Fitting an antibody to a helical site on a YdeI/OmpD-associated protein

A surface that mixes nonpolar side chains, charges and exposed backbone poses a chemical problem: a binder must cover the greasy parts while replacing the hydrogen bonds that polar groups lose when water leaves. The target here, a Bacillales protein annotated as Bacteriocin-protection, YdeI or OmpD-Associated (possibly one domain of it), presents such a surface. The binder is an antibody Fv. All structures are modeled, and every verdict on binding is a prediction drawn from scoring the modeled interface, not a measurement.

Target sequence: MKFSRMVKLDDIYIIVGLKQQTVRKKSTASSQRVKDYIDDIPKIEEDLADVPKELAFYQSLTSGYKKDWARYVYSAKQEATREKRRQEMKEILSLGFKTKELYRQGK

Starting design: VH: QVQLQQSGPGLVKPSQTLSLTCAISGDSINGGYKLWNWIRQSPSRGLEWLGRILYGRIWYNDYALSVKSRITINPDTSKNQFSLQLNSVTPEDTAVYYCARPGEEEGFILGIWGQGTLVTVSS VL: DIQMTQSPSSLSASVGDRVTITCRASQTIRLALAWYQQKPGKAPKLLIYAASNLQSGVPSRFSGSGSGTDFTLTISSLQPEDFATYYCQQYRSLDTFGQGTKVEIK

Here is the predicted structure of the unmutated complex.
Amino acid sequence: MKFSRMVKLDDIYIIVGLKQQTVRKKSTASSQRVKDYIDDIPKIEEDLADVPKELAFYQSLTSGYKKDWARYVYSAKQEATREKRRQEMKEILSLGFKTKELYRQGK
Amino acid sequence: QVQLQQSGPGLVKPSQTLSLTCAISGDSINGGYKLWNWIRQSPSRGLEWLGRILYGRIWYNDYALSVKSRITINPDTSKNQFSLQLNSVTPEDTAVYYCARPGEEEGFILGIWGQGTLVTVSS
Amino acid sequence: DIQMTQSPSSLSASVGDRVTITCRASQTIRLALAWYQQKPGKAPKLLIYAASNLQSGVPSRFSGSGSGTDFTLTISSLQPEDFATYYCQQYRSLDTFGQGTKVEIK
């Protein structure tokens, strides 16, 4: 059985050994290269370090949902806008919604 | 179609350990990064959430304060199951025990439930 | 922990009645509230999540409202299959349930 000891975590950065999920895309012609924000997923995890339940939920999402949150936050260029979007993300994740669209549709 | 099938003894003596297992079909315990919960219900206490485990980068756990010193919830990925152990039981632990997970649309609330297991704590 | 208090503990109602059940949290839970229906011998069934979101397959006569500490479940026109016990649950910080409200036939 391959898993870490279950504990309440004070420091999420001590997580080891997890595989990153991969989502396969299919195109009708040729792929266009678009920033997919996969490299910003670790930054989202750092941003969620003070909300462990929401961090664990985010980590449980498919690669597509993880990238969508990373895009939402890090496509903004201004730090003030990024911080507003982080707080919005924390609230939406705290309610268990996988996306902002699902949260908005449920309203 | 996800189903949760519970098993375990229905009678436990005081001071012993209550042990139950929840078998998962139609889903993988760590493939969907789901929250796996135990809840119990008695006439005197109503519904009581006991705890959960969640697979993110590692296994996380949350336990209800009322049972935190006595409870352990463990995954068994090879059997696609998770378990409940509650130590040092008393007759007040007599209840119907449920395992549960979230539905597909929301990640925290209990949309899918096992069938329930009555556990009686008695000498 | 966050205590959840439901009111009333039981009520009697007739088919067609509008039924209102309230739930109060001991501290703010913002919108992190779910409602469940339970019939004898069955596991609870999720009705509403995030205070007001109707679960798929739940009839539209069920609605939820509230935020912060005060929440309401409303059944607009009670049907025979709605005689059951209803529970609220907060999930902001470690989950807790209300004590339940039994809805009985008058």

Numbering is sequential along each chain, without an antibody scheme. Binder residues are marked heavy or light, and unmarked residues belong to the target.

Initially, heavy Y33, L54, R57 and Y60 lie along the helix bearing A56, Q59 and S60. In CDR-H3, heavy F108 sits against K53, F57, S94 and G96. The light chain covers L95, F97 and G106. Each trial is made from, and compared with, the best design so far, called the template.

Trial 1 makes the change light R30K, and predicted affinity is about the same. The CDR-L1 arginine only grazes E91, whereas lysine forms a salt bridge with it. Elsewhere, heavy R57 loses a backbone hydrogen bond to Q59, which may offset the gain. The template stays.

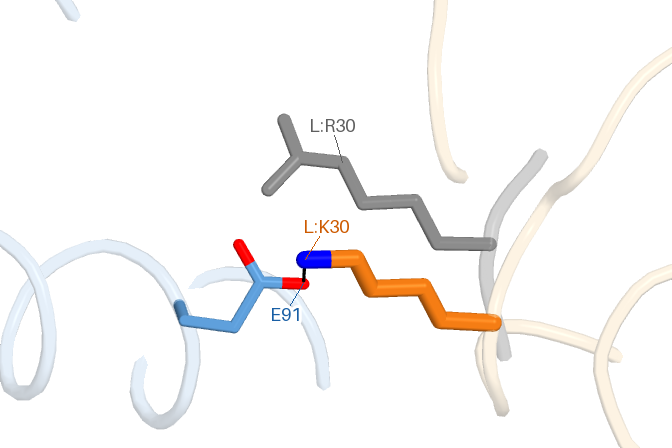
Light R30K beside E91, with the old side chain gray, the new one orange and target residues blue. These views use one predicted model apiece and draw its polar contacts as dashes; only those that persist from model to model count as bonds in the text.

Trial 2, heavy Y33F in CDR-H1, scores below the template. Without its hydroxyl, the ring touches A56 and F57 as well as S60, but the binder shifts and light Y49 leaves F97. Extra packing in one place apparently fails to pay for disturbance in another, and tyrosine stays.

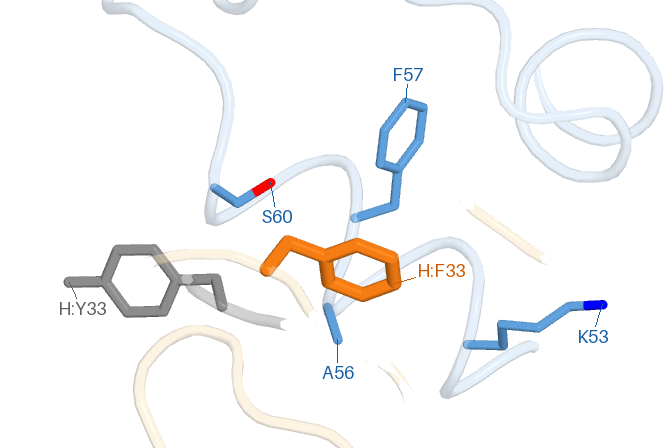
Heavy Y33F near A56, F57 and S60, with the old binder overlaid on the new pose.

Trial 3, heavy E106N in CDR-H3, is expected to enhance affinity. Glutamate hydrogen-bonds to the backbone of G96. Asparagine instead bonds to the backbone of L95 while resting against G96, and light Y91 gains its own bond to the L95 backbone. A short, neutral amide plausibly suits this spot because it can donate to a carbonyl without burying a charge. This design becomes the template.

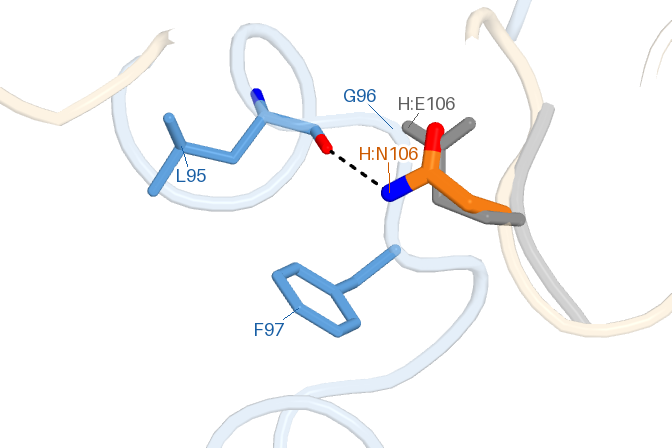
Heavy E106N beside L95, G96 and F97.

Trial 4 combines heavy G56R and G107N and comes out far behind in the prediction. In CDR-H2, arginine reaches L55 and Q59, where glycine made little contact with the target. In CDR-H3, asparagine meets F57 but gives up glycine's backbone hydrogen bond with G96. The binder moves, and heavy R57 loses Q59 and its salt bridge to E45. Either new side chain could be responsible, and neither is kept.

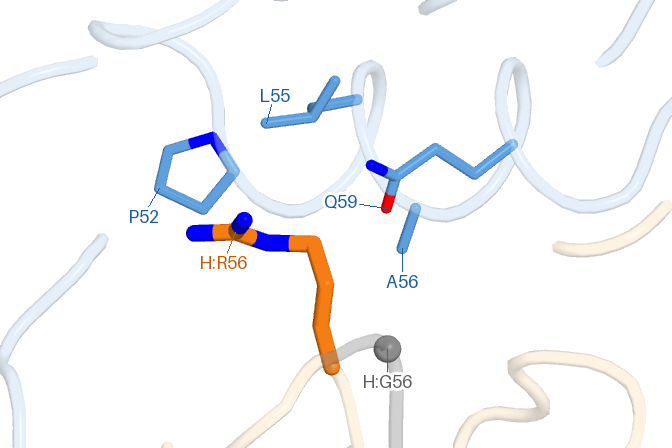
Heavy G56R near L55, A56 and Q59, with the old binder overlaid on the new pose.

Trial 5, heavy N106G, is inferior by the score. Removing the side chain removes its hydrogen bond to the L95 backbone and most of its contact with G96, and the binder resettles. This supports the idea that the amide contributes something beyond the mere absence of charge. Asparagine stays.

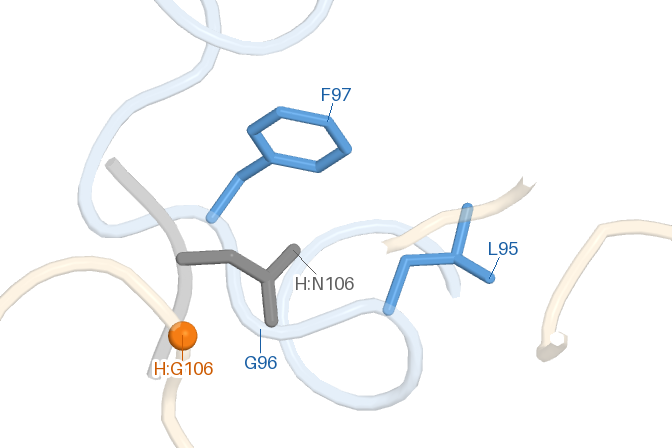
Heavy N106G near L95, G96 and F97.

Trial 6 introduces heavy Y33K, R57S, G107A and F108W, and predicted affinity is lower. The tryptophan adds hydrogen bonds to the backbone of L93 and S94, and the alanine preserves the G96 bond while touching F57. However, the serine trades the E45 salt bridge for bonding to Q59, and the lysine loses F57 and brings a positive charge close to K98. These electrostatic costs may outweigh the gains. The set is dropped.

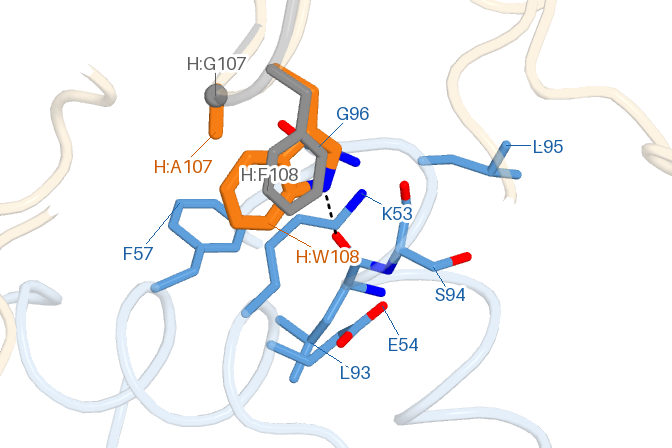
Heavy F108W and G107A among K53, F57 and L93 through G96, with the old binder overlaid on the new pose.

With heavy N30S, N106E and F108G plus light L94P, trial 7 scores below the template. Heavy 30 and light 94 have no lasting target contact before or after. Glutamate lacks asparagine's bond to L95, and glycine vacates the space between K53, F57 and S94 through G96 as the binder shifts. These CDR-H3 losses are the likeliest causes, and the template stands.

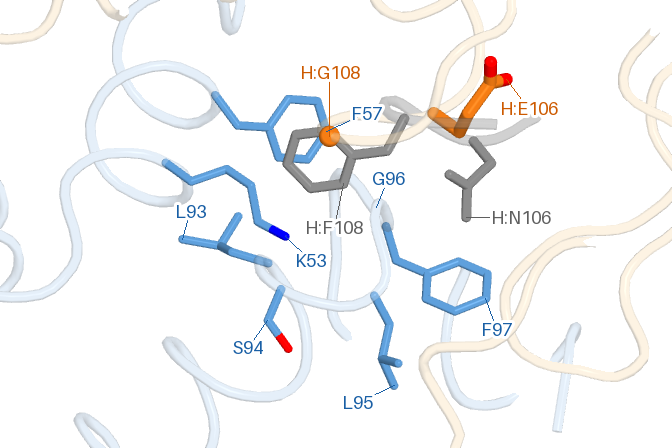
Heavy F108G and N106E near K53, F57, L95 and G96.

Trial 8, light Y49R, is expected to reduce affinity. This framework tyrosine lies against F97. Arginine abandons that contact for a hydrogen bond to the G106 backbone, and in the altered pose heavy Y60 leaves A56. In this template, the polar bond seems a poor substitute for aromatic packing, so tyrosine stays.

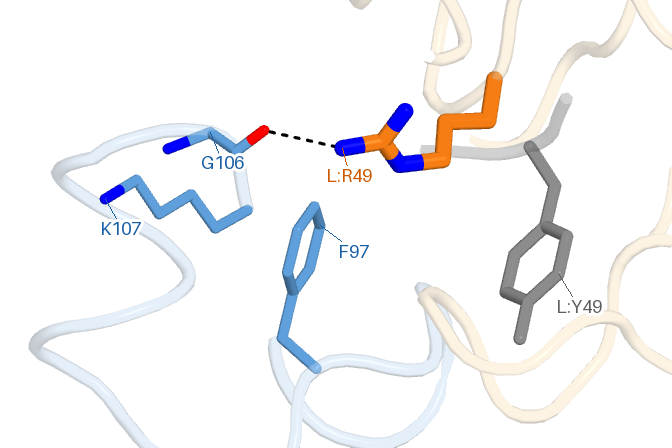
Light Y49R near F97, G106 and K107.

Trial 9 joins heavy G107T and F108L with light R30H and Y49Q, and is far inferior by the score. Threonine exchanges the G96 backbone bond for contact with F57, while leucine misses both F57 and L95. Histidine replaces the template's E91 salt bridge with a hydrogen bond, and glutamine lets go of F97. With so many contacts altered and the binder displaced, no single change can be blamed. None is kept.

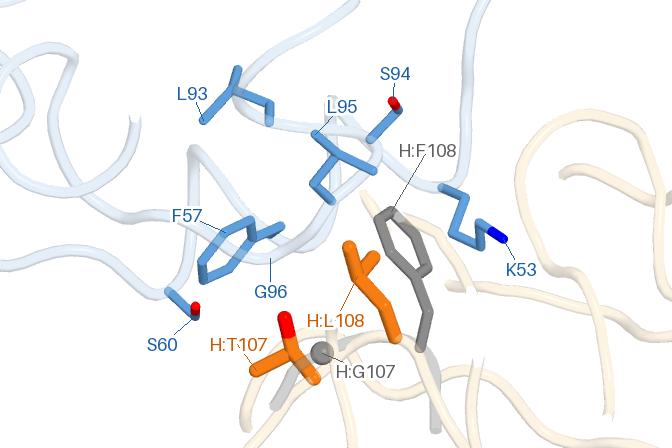
Heavy F108L and G107T near K53, F57, S94 and G96, with the old binder overlaid on the new pose.

Trial 10 pairs heavy G56S with G107H and comes out ahead in the prediction. Serine adds a hydrogen bond to Q59, and histidine lays its ring against F57 at the cost of the G96 backbone bond. The binder repositions, bringing heavy L35 and R52 against K53 and moving heavy Y33 from F57 toward Q59. The same positions changed in trial 4, so the choice of side chain evidently matters, although neither change can be credited alone. Both enter the template.

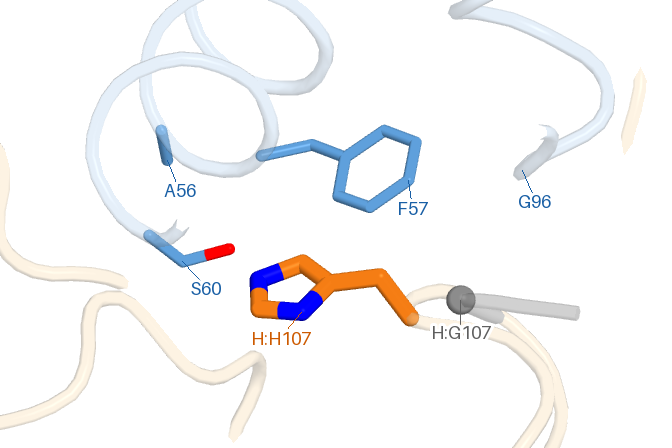
Heavy G107H near A56, F57, S60 and G96.

Trial 11, light Y49D, scores level with the template. Aspartate makes no lasting target contact and the pose changes, but the tyrosine now only brushes F97. There is probably less to lose than in trial 8, so a position's value can depend on the pose. The template is retained.

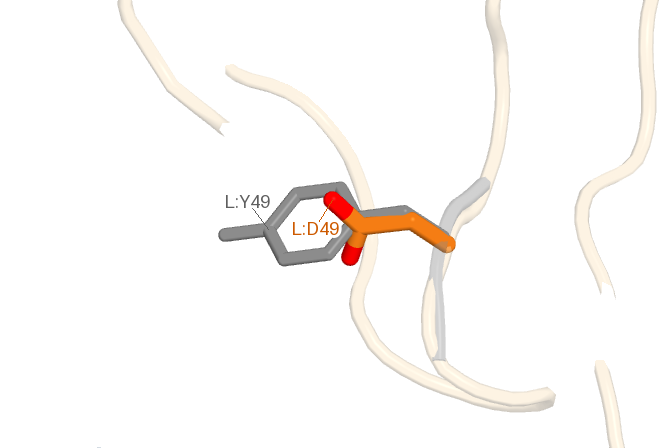
Light Y49D, with the old binder overlaid on the new pose and no target residue near enough to draw.

Trial 12, heavy R57N, leaves predicted affinity essentially unchanged. Arginine's salt bridges to E45 and E46 give way to a hydrogen bond with Q59. Surface ion pairs compete with water and may be worth no more than a neutral bond here. Arginine stays.

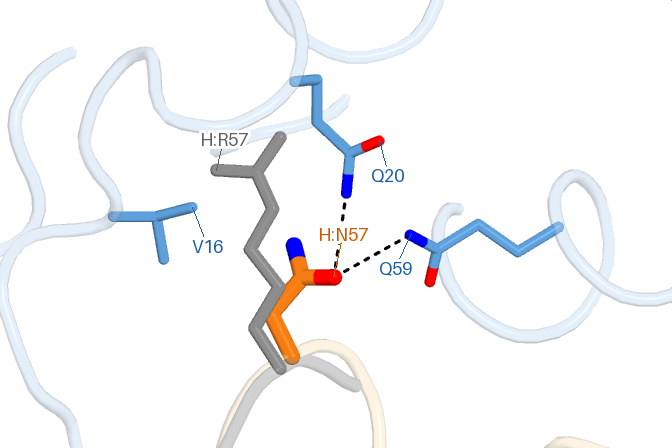
Heavy R57N with V16, Q20 and Q59, the old binder overlaid on the new pose.

In trial 13, heavy Y33M, R52N and H107T with light R30F score far below the template. Methionine keeps A56 and Q59 but loses S60, and threonine still touches F57. Asparagine relieves the like-charge encounter with K53 but also forfeits packing there. Phenylalanine cannot form the E91 salt bridge, and heavy F108 slips off L95 as the binder moves. The losses together seem to outweigh any relief of repulsion, and the set is discarded.

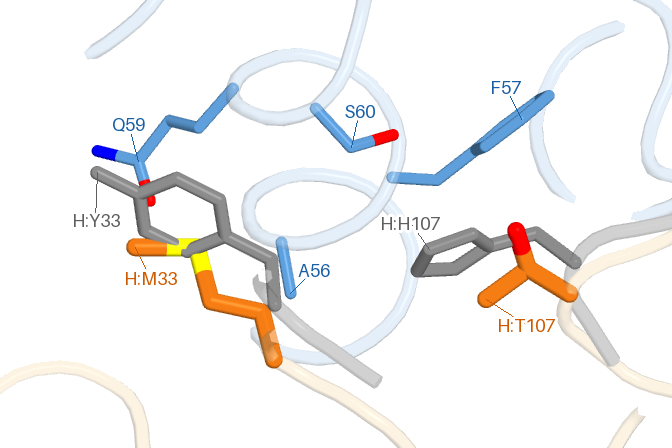
Heavy Y33M and H107T near A56, F57, Q59 and S60.

Trial 14 makes heavy G32A and N106D, and predicted affinity is much lower. Heavy 32 only skims S60 in either form. Aspartate resembles asparagine in shape but is charged and lacks its hydrogen-bond donor. The binder shifts, and the bonds from heavy 106 and light Y91 to the L95 backbone both vanish. This fits a need for the amide, though the alanine may also contribute. Neither is kept.

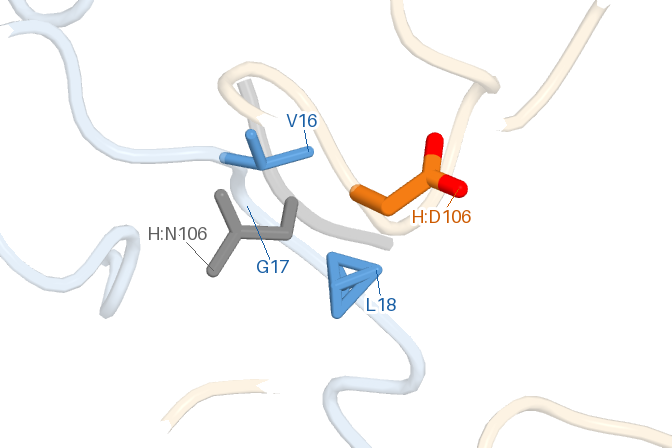
Heavy N106D with V16, G17 and L18, the old binder overlaid on the new pose.

Trial 15, heavy F108L with light A32Y, falls far behind in the prediction. The CDR-L1 tyrosine bonds to S94 and covers L95, which alanine scarcely reached. Leucine, however, retains only S94 and G96 from phenylalanine's broad contact, and light L31 loses L95 in the new pose. The added ring may be displacing existing packing. The template stands.

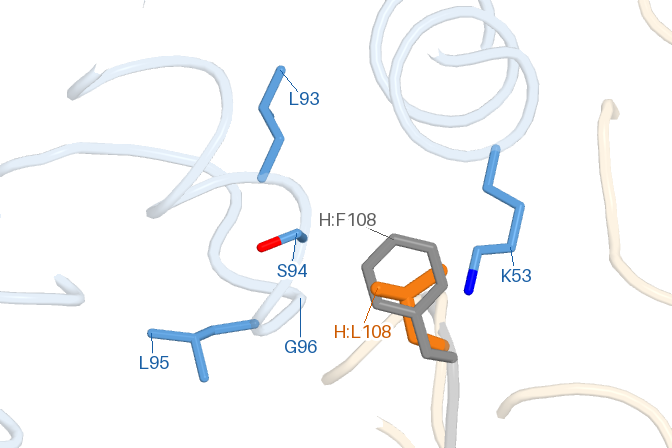
Heavy F108L near K53, S94, L95 and G96, with the old binder overlaid on the new pose.

Trial 16, heavy F108Y, is expected to reduce affinity greatly. Tyrosine keeps K53, L95 and G96 but loses F57, L93 and S94, and the whole binder shifts. The only chemical difference is a hydroxyl, which suggests that this niche has no room or partner for a polar group at the ring's tip. Phenylalanine stays.

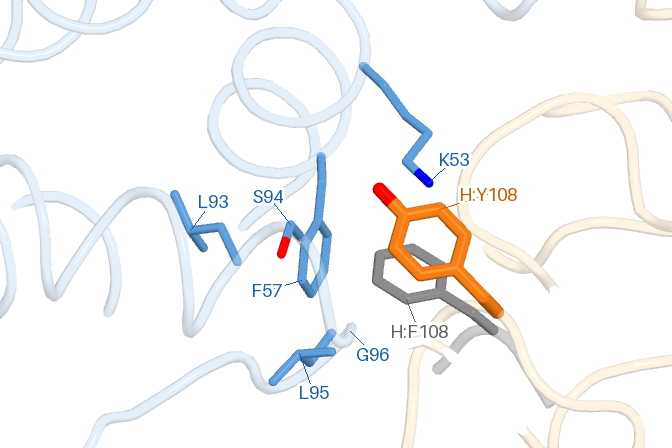
Heavy F108Y among K53, F57 and L93 through G96.

Trial 17 introduces heavy Y60M, F108M, I109L and L110F, and is superior by the score. Heavy M60 in CDR-H2 keeps tyrosine's contact with P52 and extends to K2, R5 and M6. Heavy M108 holds K53, F57 and S94 and adds E54, while releasing L93, L95 and G96. Flexible, unbranched methionines may conform well to both surfaces. Heavy 109 and 110 have no lasting target contact, so any effect is presumably indirect. Heavy S56 now bonds to Q59 through backbone, and light Y49 regains F97. Credit cannot be divided, and all four changes enter the template.

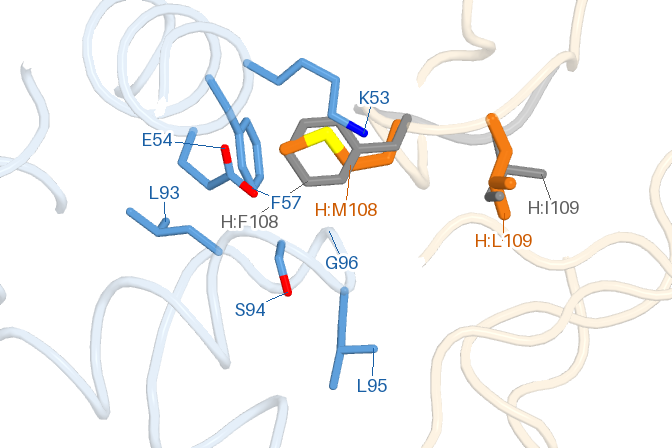
Heavy F108M and I109L, with K53, E54, F57 and S94 among the target residues shown.

Trial 18 combines heavy I58P with light L31I, Y49I and Y91K, and scores far below the template. In the template, heavy I58 touches L9, light Y49 meets F97, and light L31 and Y91 cover L95, the latter also bonding to its backbone. The variant cannot be placed reliably, so its contacts offer no explanation. Proline might distort CDR-H2, or lysine might put a charge against L95. The changes are dropped.

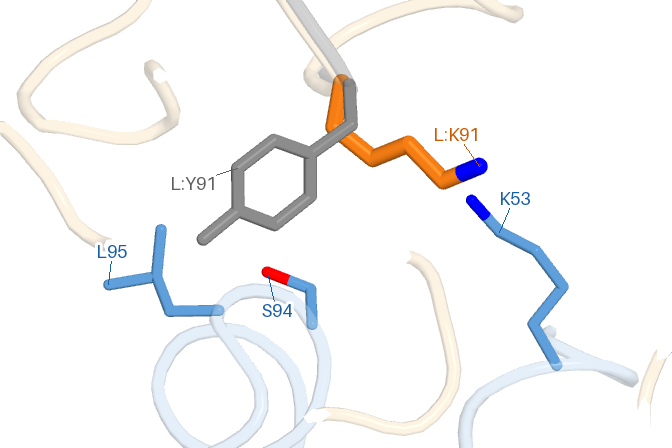
Light Y91K near K53, S94 and L95, with the variant overlaid on the earlier design's pose.

The best design overall comes from trial 17. It carries heavy G56S, Y60M, E106N, G107H, F108M, I109L and L110F with the original light chain. Its modeled interface is confident, and it scores far above the start.

Final design: VH: QVQLQQSGPGLVKPSQTLSLTCAISGDSINGGYKLWNWIRQSPSRGLEWLGRILYSRIWMNDYALSVKSRITINPDTSKNQFSLQLNSVTPEDTAVYYCARPGEENHMLFGIWGQGTLVTVSS VL: DIQMTQSPSSLSASVGDRVTITCRASQTIRLALAWYQQKPGKAPKLLIYAASNLQSGVPSRFSGSGSGTDFTLTISSLQPEDFATYYCQQYRSLDTFGQGTKVEIK

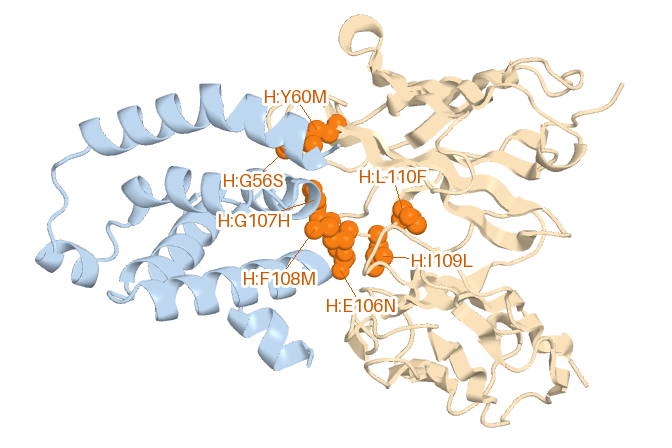
The final complex, with the target pale blue, the binder pale orange and side chains that differ from the start as orange spheres.

The predictions favor an interface centered on F57 and the stretch from S94 to F97. The clearest preference is for a neutral amide at heavy 106, bonding to the L95 backbone. Heavy 108 is best served by a sizable nonpolar side chain, phenylalanine or methionine, against K53, F57 and S94. Tyrosine is preferred to phenylalanine at heavy 33, along the helix near S60. With less certainty, because they arrive in groups, the predictions favor histidine at heavy 107 against F57, a small polar residue at heavy 56 by Q59, and methionine at heavy 60 reaching the N-terminal helix.

On the light chain, the favored design keeps L31 and Y91 over the target's L95, and a positive charge at light 30 facing E91. Light 49, depending on the pose, and heavy 57 allow some latitude. The predictions argue against an acid or glycine at heavy 106, tyrosine at heavy 108 and arginine at light 49. Leucine or glycine at heavy 108 appears only in lower-scoring combinations and merits caution, as does any new contact that costs established packing.